The starting design is a minibinder of 89 residues, modelled against a thioredoxin family protein from a Deltaproteobacteria bacterium. Its third strand pairs with a target strand, while its third helix lies against a target helix.

Target sequence: MSKVIELNDDTFKTAIADAPLAFVDFYADWCGPCRLFSPVFSRVAEKHDDLRFFKIDGDLHAQSRADVTIDNLPFVAAYRNGAFIEGFSTTVEAGLESFIARMKAKNAK

Starting design: GPLDFTEEELRALVRELERRWRREFGEELPEEIRERVEVVPVGNTFKVIIGDMIMNFALPKPDEREEFIADIAEALIDQFRAAREAAAQ

A model of the two together, with the target as the first chain:
Amino acid sequence: MSKVIELNDDTFKTAIADAPLAFVDFYADWCGPCRLFSPVFSRVAEKHDDLRFFKIDGDLHAQSRADVTIDNLPFVAAYRNGAFIEGFSTTVEAGLESFIARMKAKNAK
Amino acid sequence: GPLDFTEEELRALVRELERRWRREFGEELPEEIRERVEVVPVGNTFKVIIGDMIMNFALPKPDEREEFIADIAEALIDQFRAAREAAAQ
């Protein structure tokens, strides 16, 4: 079963704030590449039990984008204690893994 | 302002990319990459674009601007490294 939790406008802020480091897959129904990326994101999430992974339809849930403007999909965003840090567009597992590793390194002190 | 990314900062970013590229790959930064580095403000972020590589960064605190440029360069190098490793598979 997928470790990735689906969010909406009502749950987004609380879920992100409750996680010291969270990764969010922003998608939309019209986005073909997003459908190809979703299983990649899920597979990677299963390899990182120590981190929190979420997904959200950015078109349906506009408040999720209040702190970051997203104009490329799929978009993966990292949040630290509820605050946006960095994001990028990718469909490649290696790129996602590299992003996660770098965010973990910045979070560790 | 904090939303402005200056020409001086762009040059600093390119210099940092050149230095890190040489260190990581043992070669000079390709001219097509050097010429295509763009940084634009988008909402409350800086969007960094090099061809198909696109990343967004939260705005830095004023006293973290120098570290921020280094962070961008590190992020770009990491993604280029990952892409090259994937292509080698």
């Amino acid at each position: 079963m997928s470790k990735v939790i689906e969010l909406n406008d009502d749950t987004f802020k609380t879920a992100i704030a409750d996680a010291p480091l969270a990764f969010v897959d922003f998608y939309a129904d019209w986005c073909g590449p997003c459908r190809l990326f979703s299983p990649v994101f899920s597979r990677v999430a299963e390899k990182h039990d120590d981190l929190r992974f979420f997904k959200i339809d950015g078109d349906l849930h506009a408040q999720s984008r209040a702190d970051v403007t997203i104009d490329n999909l799929p978009f993966v965003a990292a949040y630290r204690n509820g605050a946006f840090i960095e994001g990028f567009s990718t469909t490649v597992e290696a790129g996602l893994e590299s992003f996660i590793a770098r965010m973990k390194a910045k979070n560790a002190k | 302002g904090p939303l402005d990314f200056t020409e001086e900062e762009l040059r600093a970013l390119v210099r940092e990319l050149e230095r890190r590229w040489r260190r990581e790959f043992g070669e000079e930064l390709p001219e097509e990459i050097r010429e295509r580095v763009e940084v634009v403000p988008v909402g409350n972020t800086f969007k960094v674009i090099i061809g198909d590589m696109i990343m967004n960064f939260a705005l830095p605190k004023p006293d973290e601007r120098e570290e921020f440029i280094a962070d961008i360069a590190e992020a770009l190098i990491d993604q280029f490294r990952a892409a090259r490793e994937a292509a080698a598979q």

Nothing here rests on a binding measurement; all structures and effects are predicted.

Along the paired strands, binder I54, N56 and A58 form backbone hydrogen bonds with target S89, G87 and I85. On the helix, binder D71 and D78 make salt bridges with target K106 and R102. Each design is compared with the template, the best design so far, which at first is the starting sequence.

The first design changes T to I at position 45, K to L at position 47 and D to Y at position 78. The predicted binding verdict is strongly unfavorable. No reliable pose emerges, and the template stays. In the template, binder T45 rests on target V68 and F84, while K47 and D78 pair with target D71 and R102. Removing two salt bridges could be costly, though the substitutions cannot be judged separately.

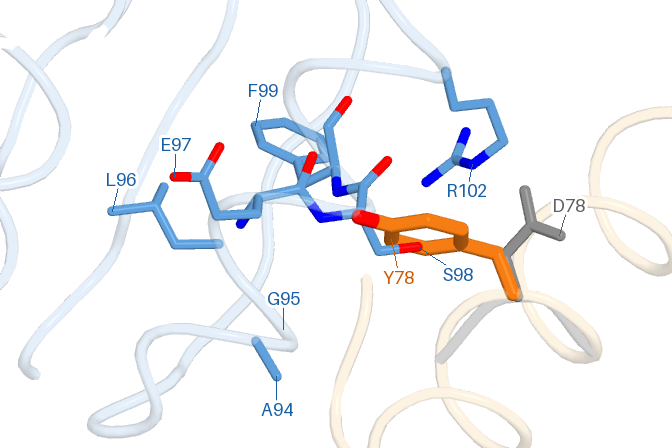
D to Y at position 78, overlaid on the earlier pose near target S98, F99 and R102, with the old side chain gray, the new one orange and target residues blue. Here and below, any dashes link polar atoms that lie close in one sampled model; the text follows the consensus of the predictions, so the two can differ.

Following A to I at position 75, the modelled complex is much less stable. The substitution is dropped. This alanine on the binder's third helix only grazes target E86 and R102, and with isoleucine the binder has no dependable placement. A branched side chain probably needs more room than the site offers.

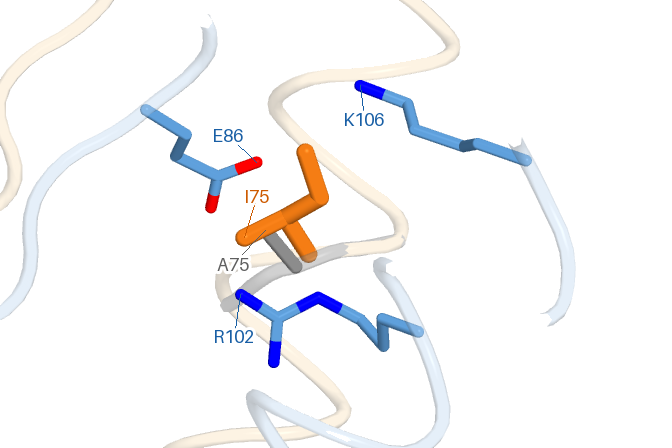
A to I at position 75, near target E86, R102 and K106.

With I to V at position 54, the binder's predicted hold is essentially unchanged. The template stays. Valine only brushes target F88 and S89, without the backbone hydrogen bond to S89, which suggests that this end of the strand pairing contributes little.

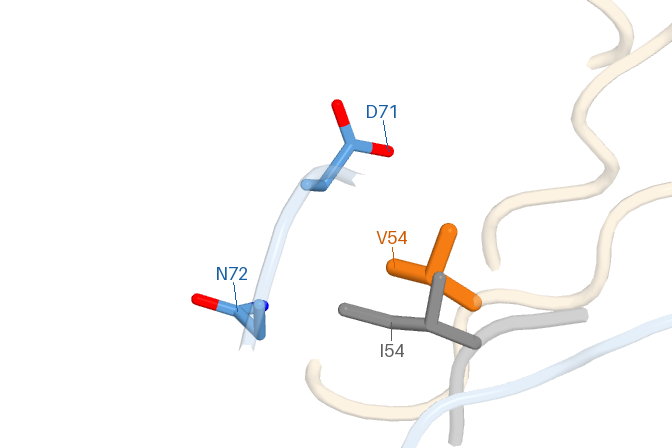
I to V at position 54, near target D71 and N72.

Changing I to E at position 54 and D to N at position 78 severely compromises predicted affinity. The pose becomes uncertain, and neither substitution is kept. Glutamate brings negative charge near target D71, while asparagine lacks the charge that paired with target R102. Either could be responsible.

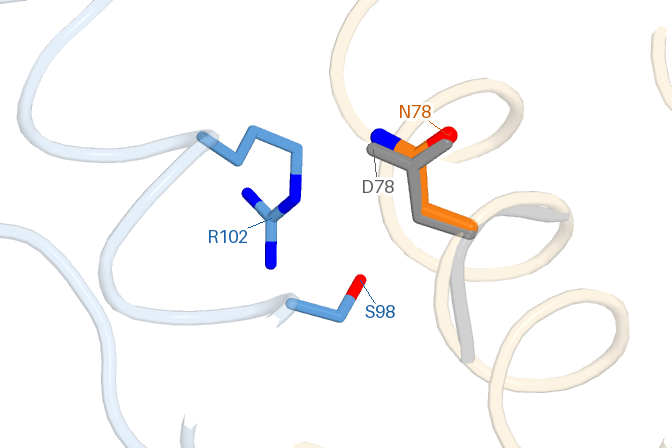
D to N at position 78, overlaid on the earlier pose near target S98 and R102.

Looking at A to I at position 82, the computed verdict is favorable. This design becomes the template. On the binder's third helix, alanine touched target A94, whereas isoleucine covers both A94 and G95. Such small residues leave exposed surface that a larger hydrophobic group can plausibly bury. Elsewhere, binder I54 meets target D71 and binder E67 gains a salt bridge with target K109, although binder Q79 loses its packing and hydrogen bond with target G95.

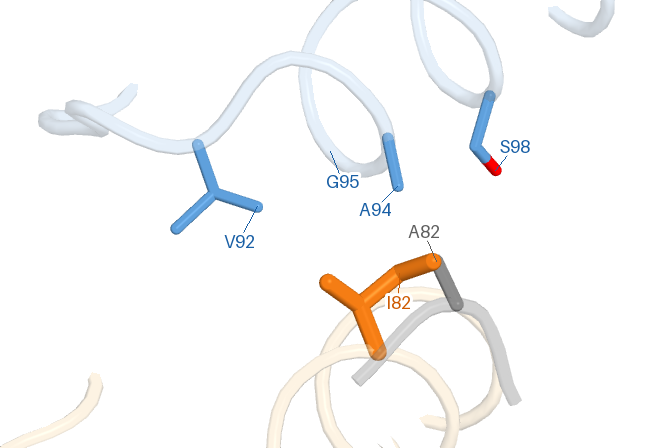
A to I at position 82, near target V92, A94, G95 and S98.

Following V to R at position 42, K to Q at position 47 and A to M at position 75, the complex is predicted to be far less stable. No trustworthy pose is found, and the template stands. Arginine replaces a compact contact with target T69, glutamine cannot form the salt bridge with target D71, and methionine again enlarges position 75. Their separate costs are unknown.

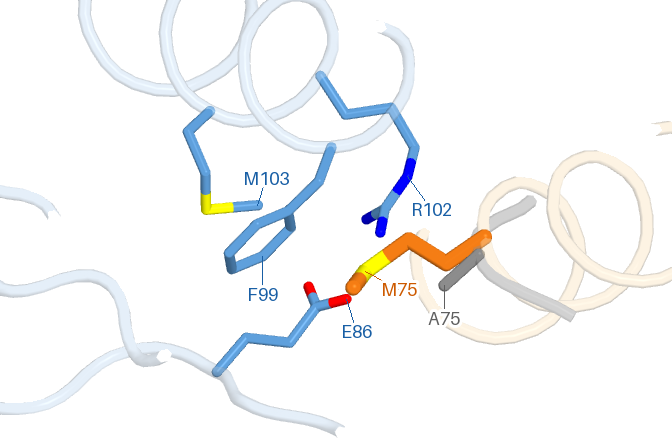
A to M at position 75, overlaid on the earlier pose near target E86, F99, R102 and M103.

In the design with E to D at position 74, A to W at position 75 and Q to T at position 79, the modelled hold is much weaker. It has no settled pose and is discarded. Two substitutions shorten helix residues that rested on target R102 and F88. Crowding by tryptophan would fit the other failures at position 75, but it is not tested alone.

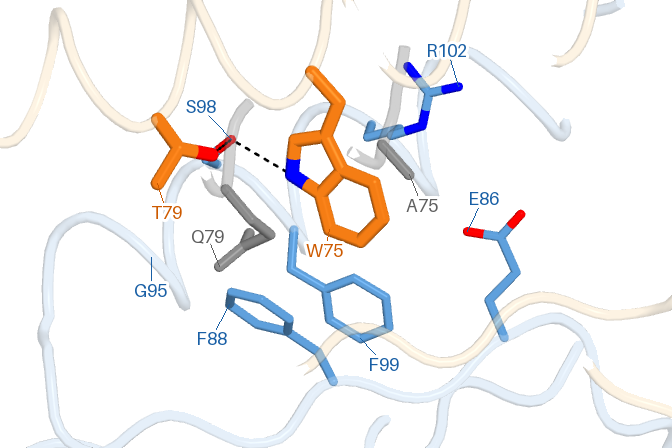
A to W at position 75 and Q to T at position 79, near target E86, F88, F99 and R102.

The pair D to E at position 71 and Q to K at position 79 compromises predicted affinity. Neither is carried forward. Binder E71 keeps the salt bridge with target K106 and adds packing there. Binder K79 still rests on target F88 and forms a hydrogen bond to the backbone of target S89. These contacts do not explain the loss.

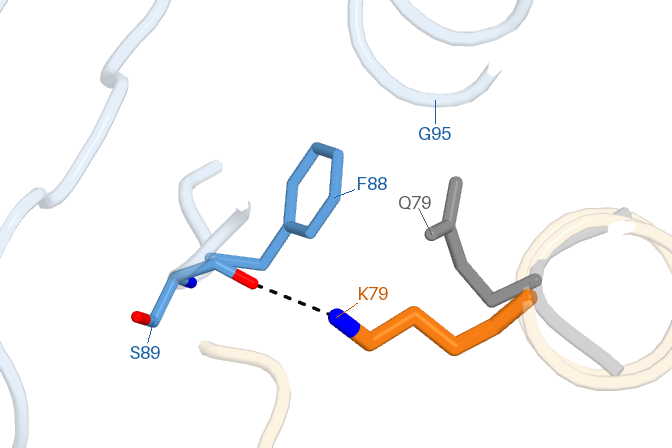
Q to K at position 79, near target F88, S89 and G95.

For E to P at position 28, V to I at position 42 and N to Q at position 56, the predicted verdict is favorable. All three enter the template. Position 28 lies in a binder loop without lasting target contact, and I42 rests on target T69 as valine did.

The clearest change is at position 56. Glutamine keeps hydrogen bonds to the backbone of target T69 and G87, adds one to that of D67, and trades packing on target F75 for V68 and F84. Its extra methylene may offer useful reach, though it cannot take sole credit. Binder K47 also gains packing on target T69, and binder Q79 recovers its bond to target G95.

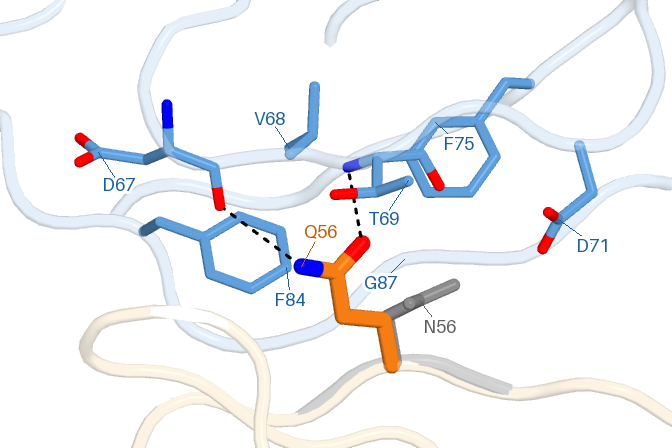
N to Q at position 56, near target D67, V68, T69, F75, F84 and G87.

Following P to R at position 41 and I to V at position 54, the computed complex is more stable. This design is the new template. Position 41, on the binder's first strand, makes no persistent target contact before or after. V54 gives up packing on target D71, while binder Q56 gains packing on target T69 and loses its bond to D67. Valine alone was neutral in an earlier template, and the contacts leave this gain unexplained.

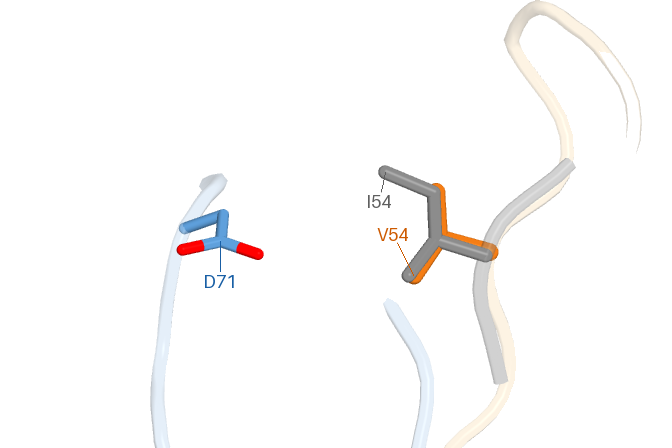
I to V at position 54, beside target D71.

With K to E at position 47, A to K at position 58 and I to M at position 82, the predicted hold is far weaker. The binder cannot be placed reliably, and the template stays. Glutamate may be repelled by target D71, lysine may crowd target F84 and I85, and flexible methionine may cover target A94 and G95 less well. No single cause is isolated.

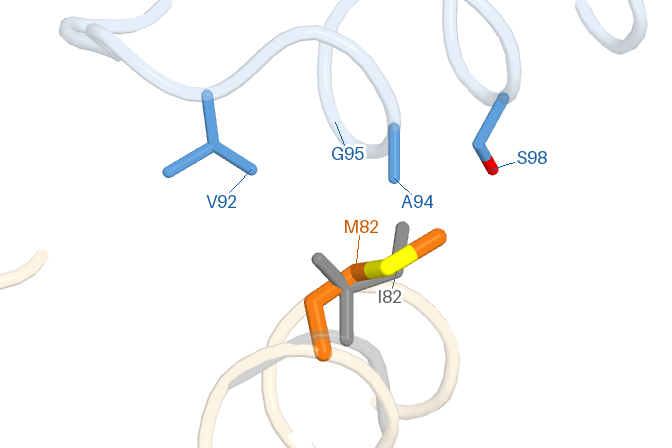
I to M at position 82, overlaid on the earlier pose near target V92, A94, G95 and S98.

Combining V to I at position 54, F to K at position 57 and Q to T at position 79 compromises modelled affinity. The design is set aside. Binder I54 returns to target D71, and K57 forms a salt bridge with target E86 but sits near the like charge of target R102. Binder T79 loses glutamine's contacts with target F88 and G95, while M55 and I82 also slip off those two residues, respectively. The new salt bridge and added packing on target R102 and K106 apparently fail to compensate.

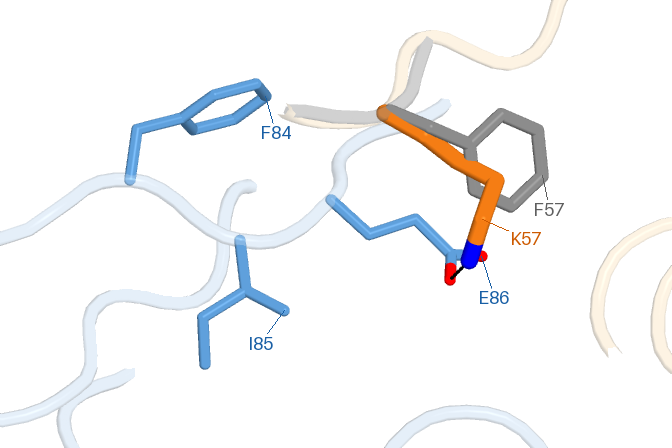
F to K at position 57, near target F84, I85 and E86.

Looking at A to F at position 58, the computed verdict is strongly unfavorable. No credible pose remains, and alanine is retained. It nestles against target F84 and I85 while bonding to the I85 backbone. A bulky ring probably forces the strands apart, as lysine may have done.

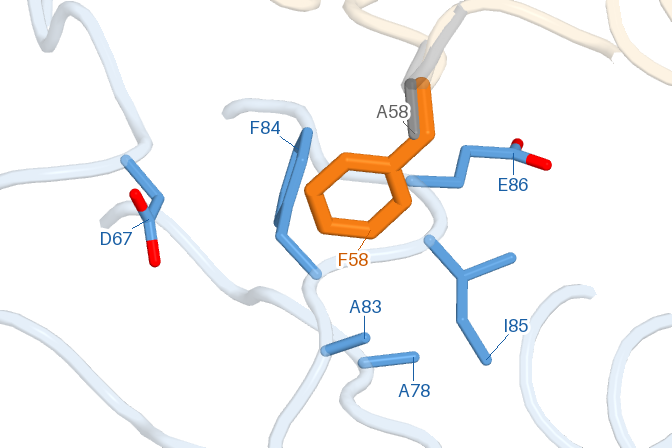
A to F at position 58, overlaid on the earlier pose near target A83, F84, I85 and E86.

Following F to H at position 57, the modelled complex is less stable. The template stays. Histidine still rests on target E86, and binder I42, V54 and M55 pick up packing on target T69, N72 and E86, respectively. The contacts show no obvious loss, but both histidine and the earlier lysine are more polar than phenylalanine, so hydrophobic burial may matter here.

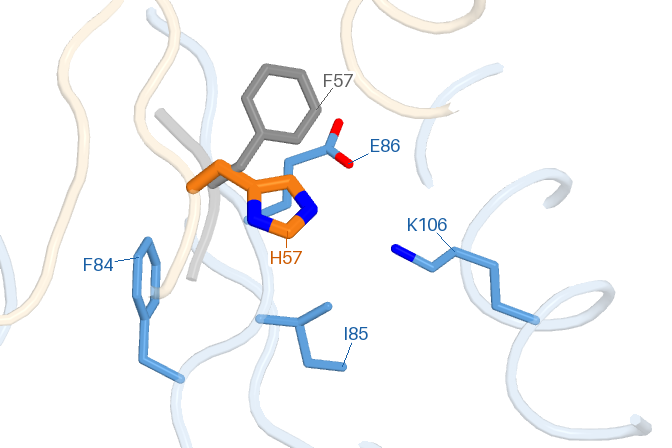
F to H at position 57, near target F84, I85, E86 and K106.

In the design with M to L at position 55 and Q to N at position 56, the predicted hold is weaker. Neither substitution is kept. Leucine still lies on target F88. Asparagine keeps the backbone pairing with target G87 but returns to F75, abandoning V68, T69 and F84. Binder E67 also loses its salt bridge and Q79 its hydrogen bond. This supports the value of glutamine's reach, although leucine may share the blame.

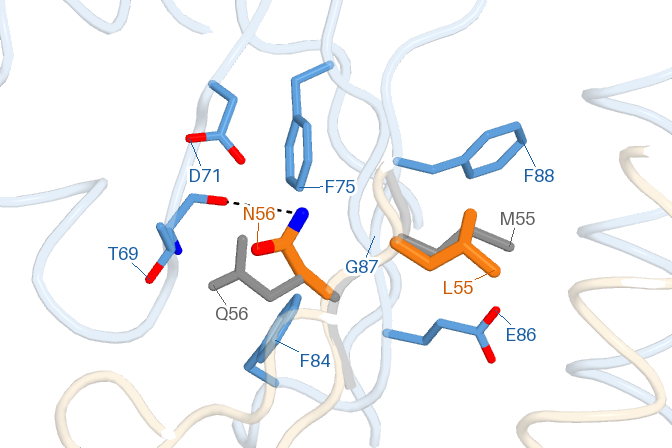
Q to N at position 56 and M to L at position 55, near target T69, F75, F84, G87 and F88.

Changing Q to E at position 56 and Q to K at position 79 sharply compromises predicted affinity. The pose is unresolved, and the template stands. Glutamate loses the amide hydrogen-bond donor and may bury a charge near acidic target D67. Lysine replaces the glutamine bonded to target G95 and appeared in an earlier weaker design, so both are suspect.

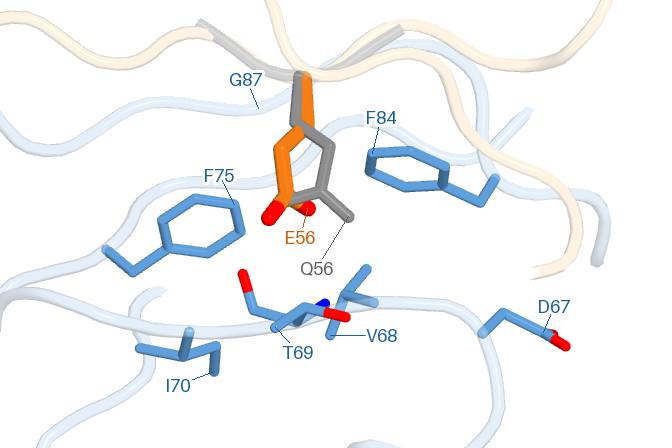
Q to E at position 56, overlaid on the earlier pose near target D67, V68, T69 and F84.

For E to D at position 74, the predicted verdict is neutral. The template is retained. Glutamate leans on target R102, whereas the shorter aspartate hardly reaches it, so this packing appears dispensable.

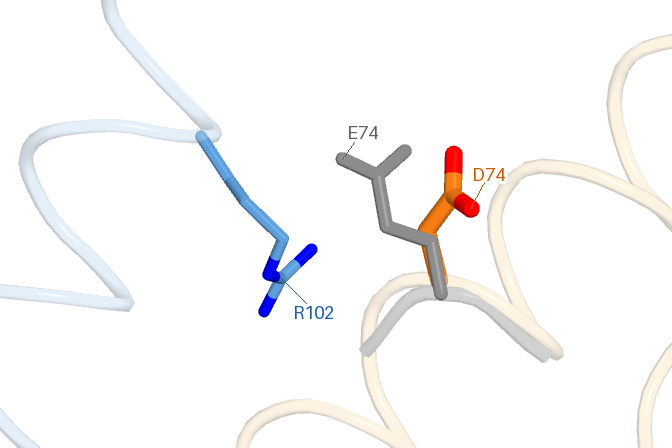
E to D at position 74, beside target R102.

The best design overall therefore carries E to P at position 28, P to R at position 41, V to I at position 42, I to V at position 54, N to Q at position 56 and A to I at position 82. It is predicted to bind far better than the starting design, with a confidently modelled interface.

Final design: GPLDFTEEELRALVRELERRWRREFGEPLPEEIRERVEVVRIGNTFKVIIGDMVMQFALPKPDEREEFIADIAEALIDQFRIAREAAAQ

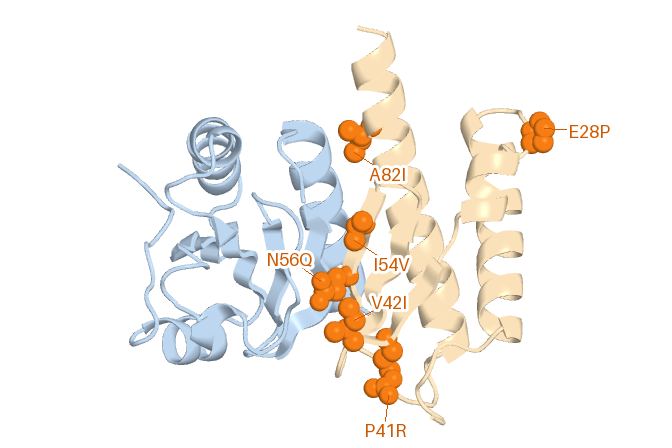
The whole final complex, with the target pale blue, the binder pale orange and side chains that differ from the start as orange spheres.

Against this target, the predictions favor a binder strand paired with target I85 and G87. Binder position 56 suits a long, neutral amide reaching target V68, T69 and F84. Position 57 prefers phenylalanine over histidine against target E86, and position 58 appears to need a small residue beside target F84 and I85. On the helix, they favor alanine at position 75 and hydrophobic isoleucine at position 82, covering target A94 and G95.

The best model also keeps binder M55 and Q79 on target F88, with salt bridges from binder K47, E67 and D78 to target D71, K109 and R102, though none of these is tested alone. Conservative changes are tolerated at binder positions 54 and 74. The predictions argue against bulk at positions 58 and 75 and, less certainly, against losing the charges at 47 and 78 or replacing glutamine at 56 and 79.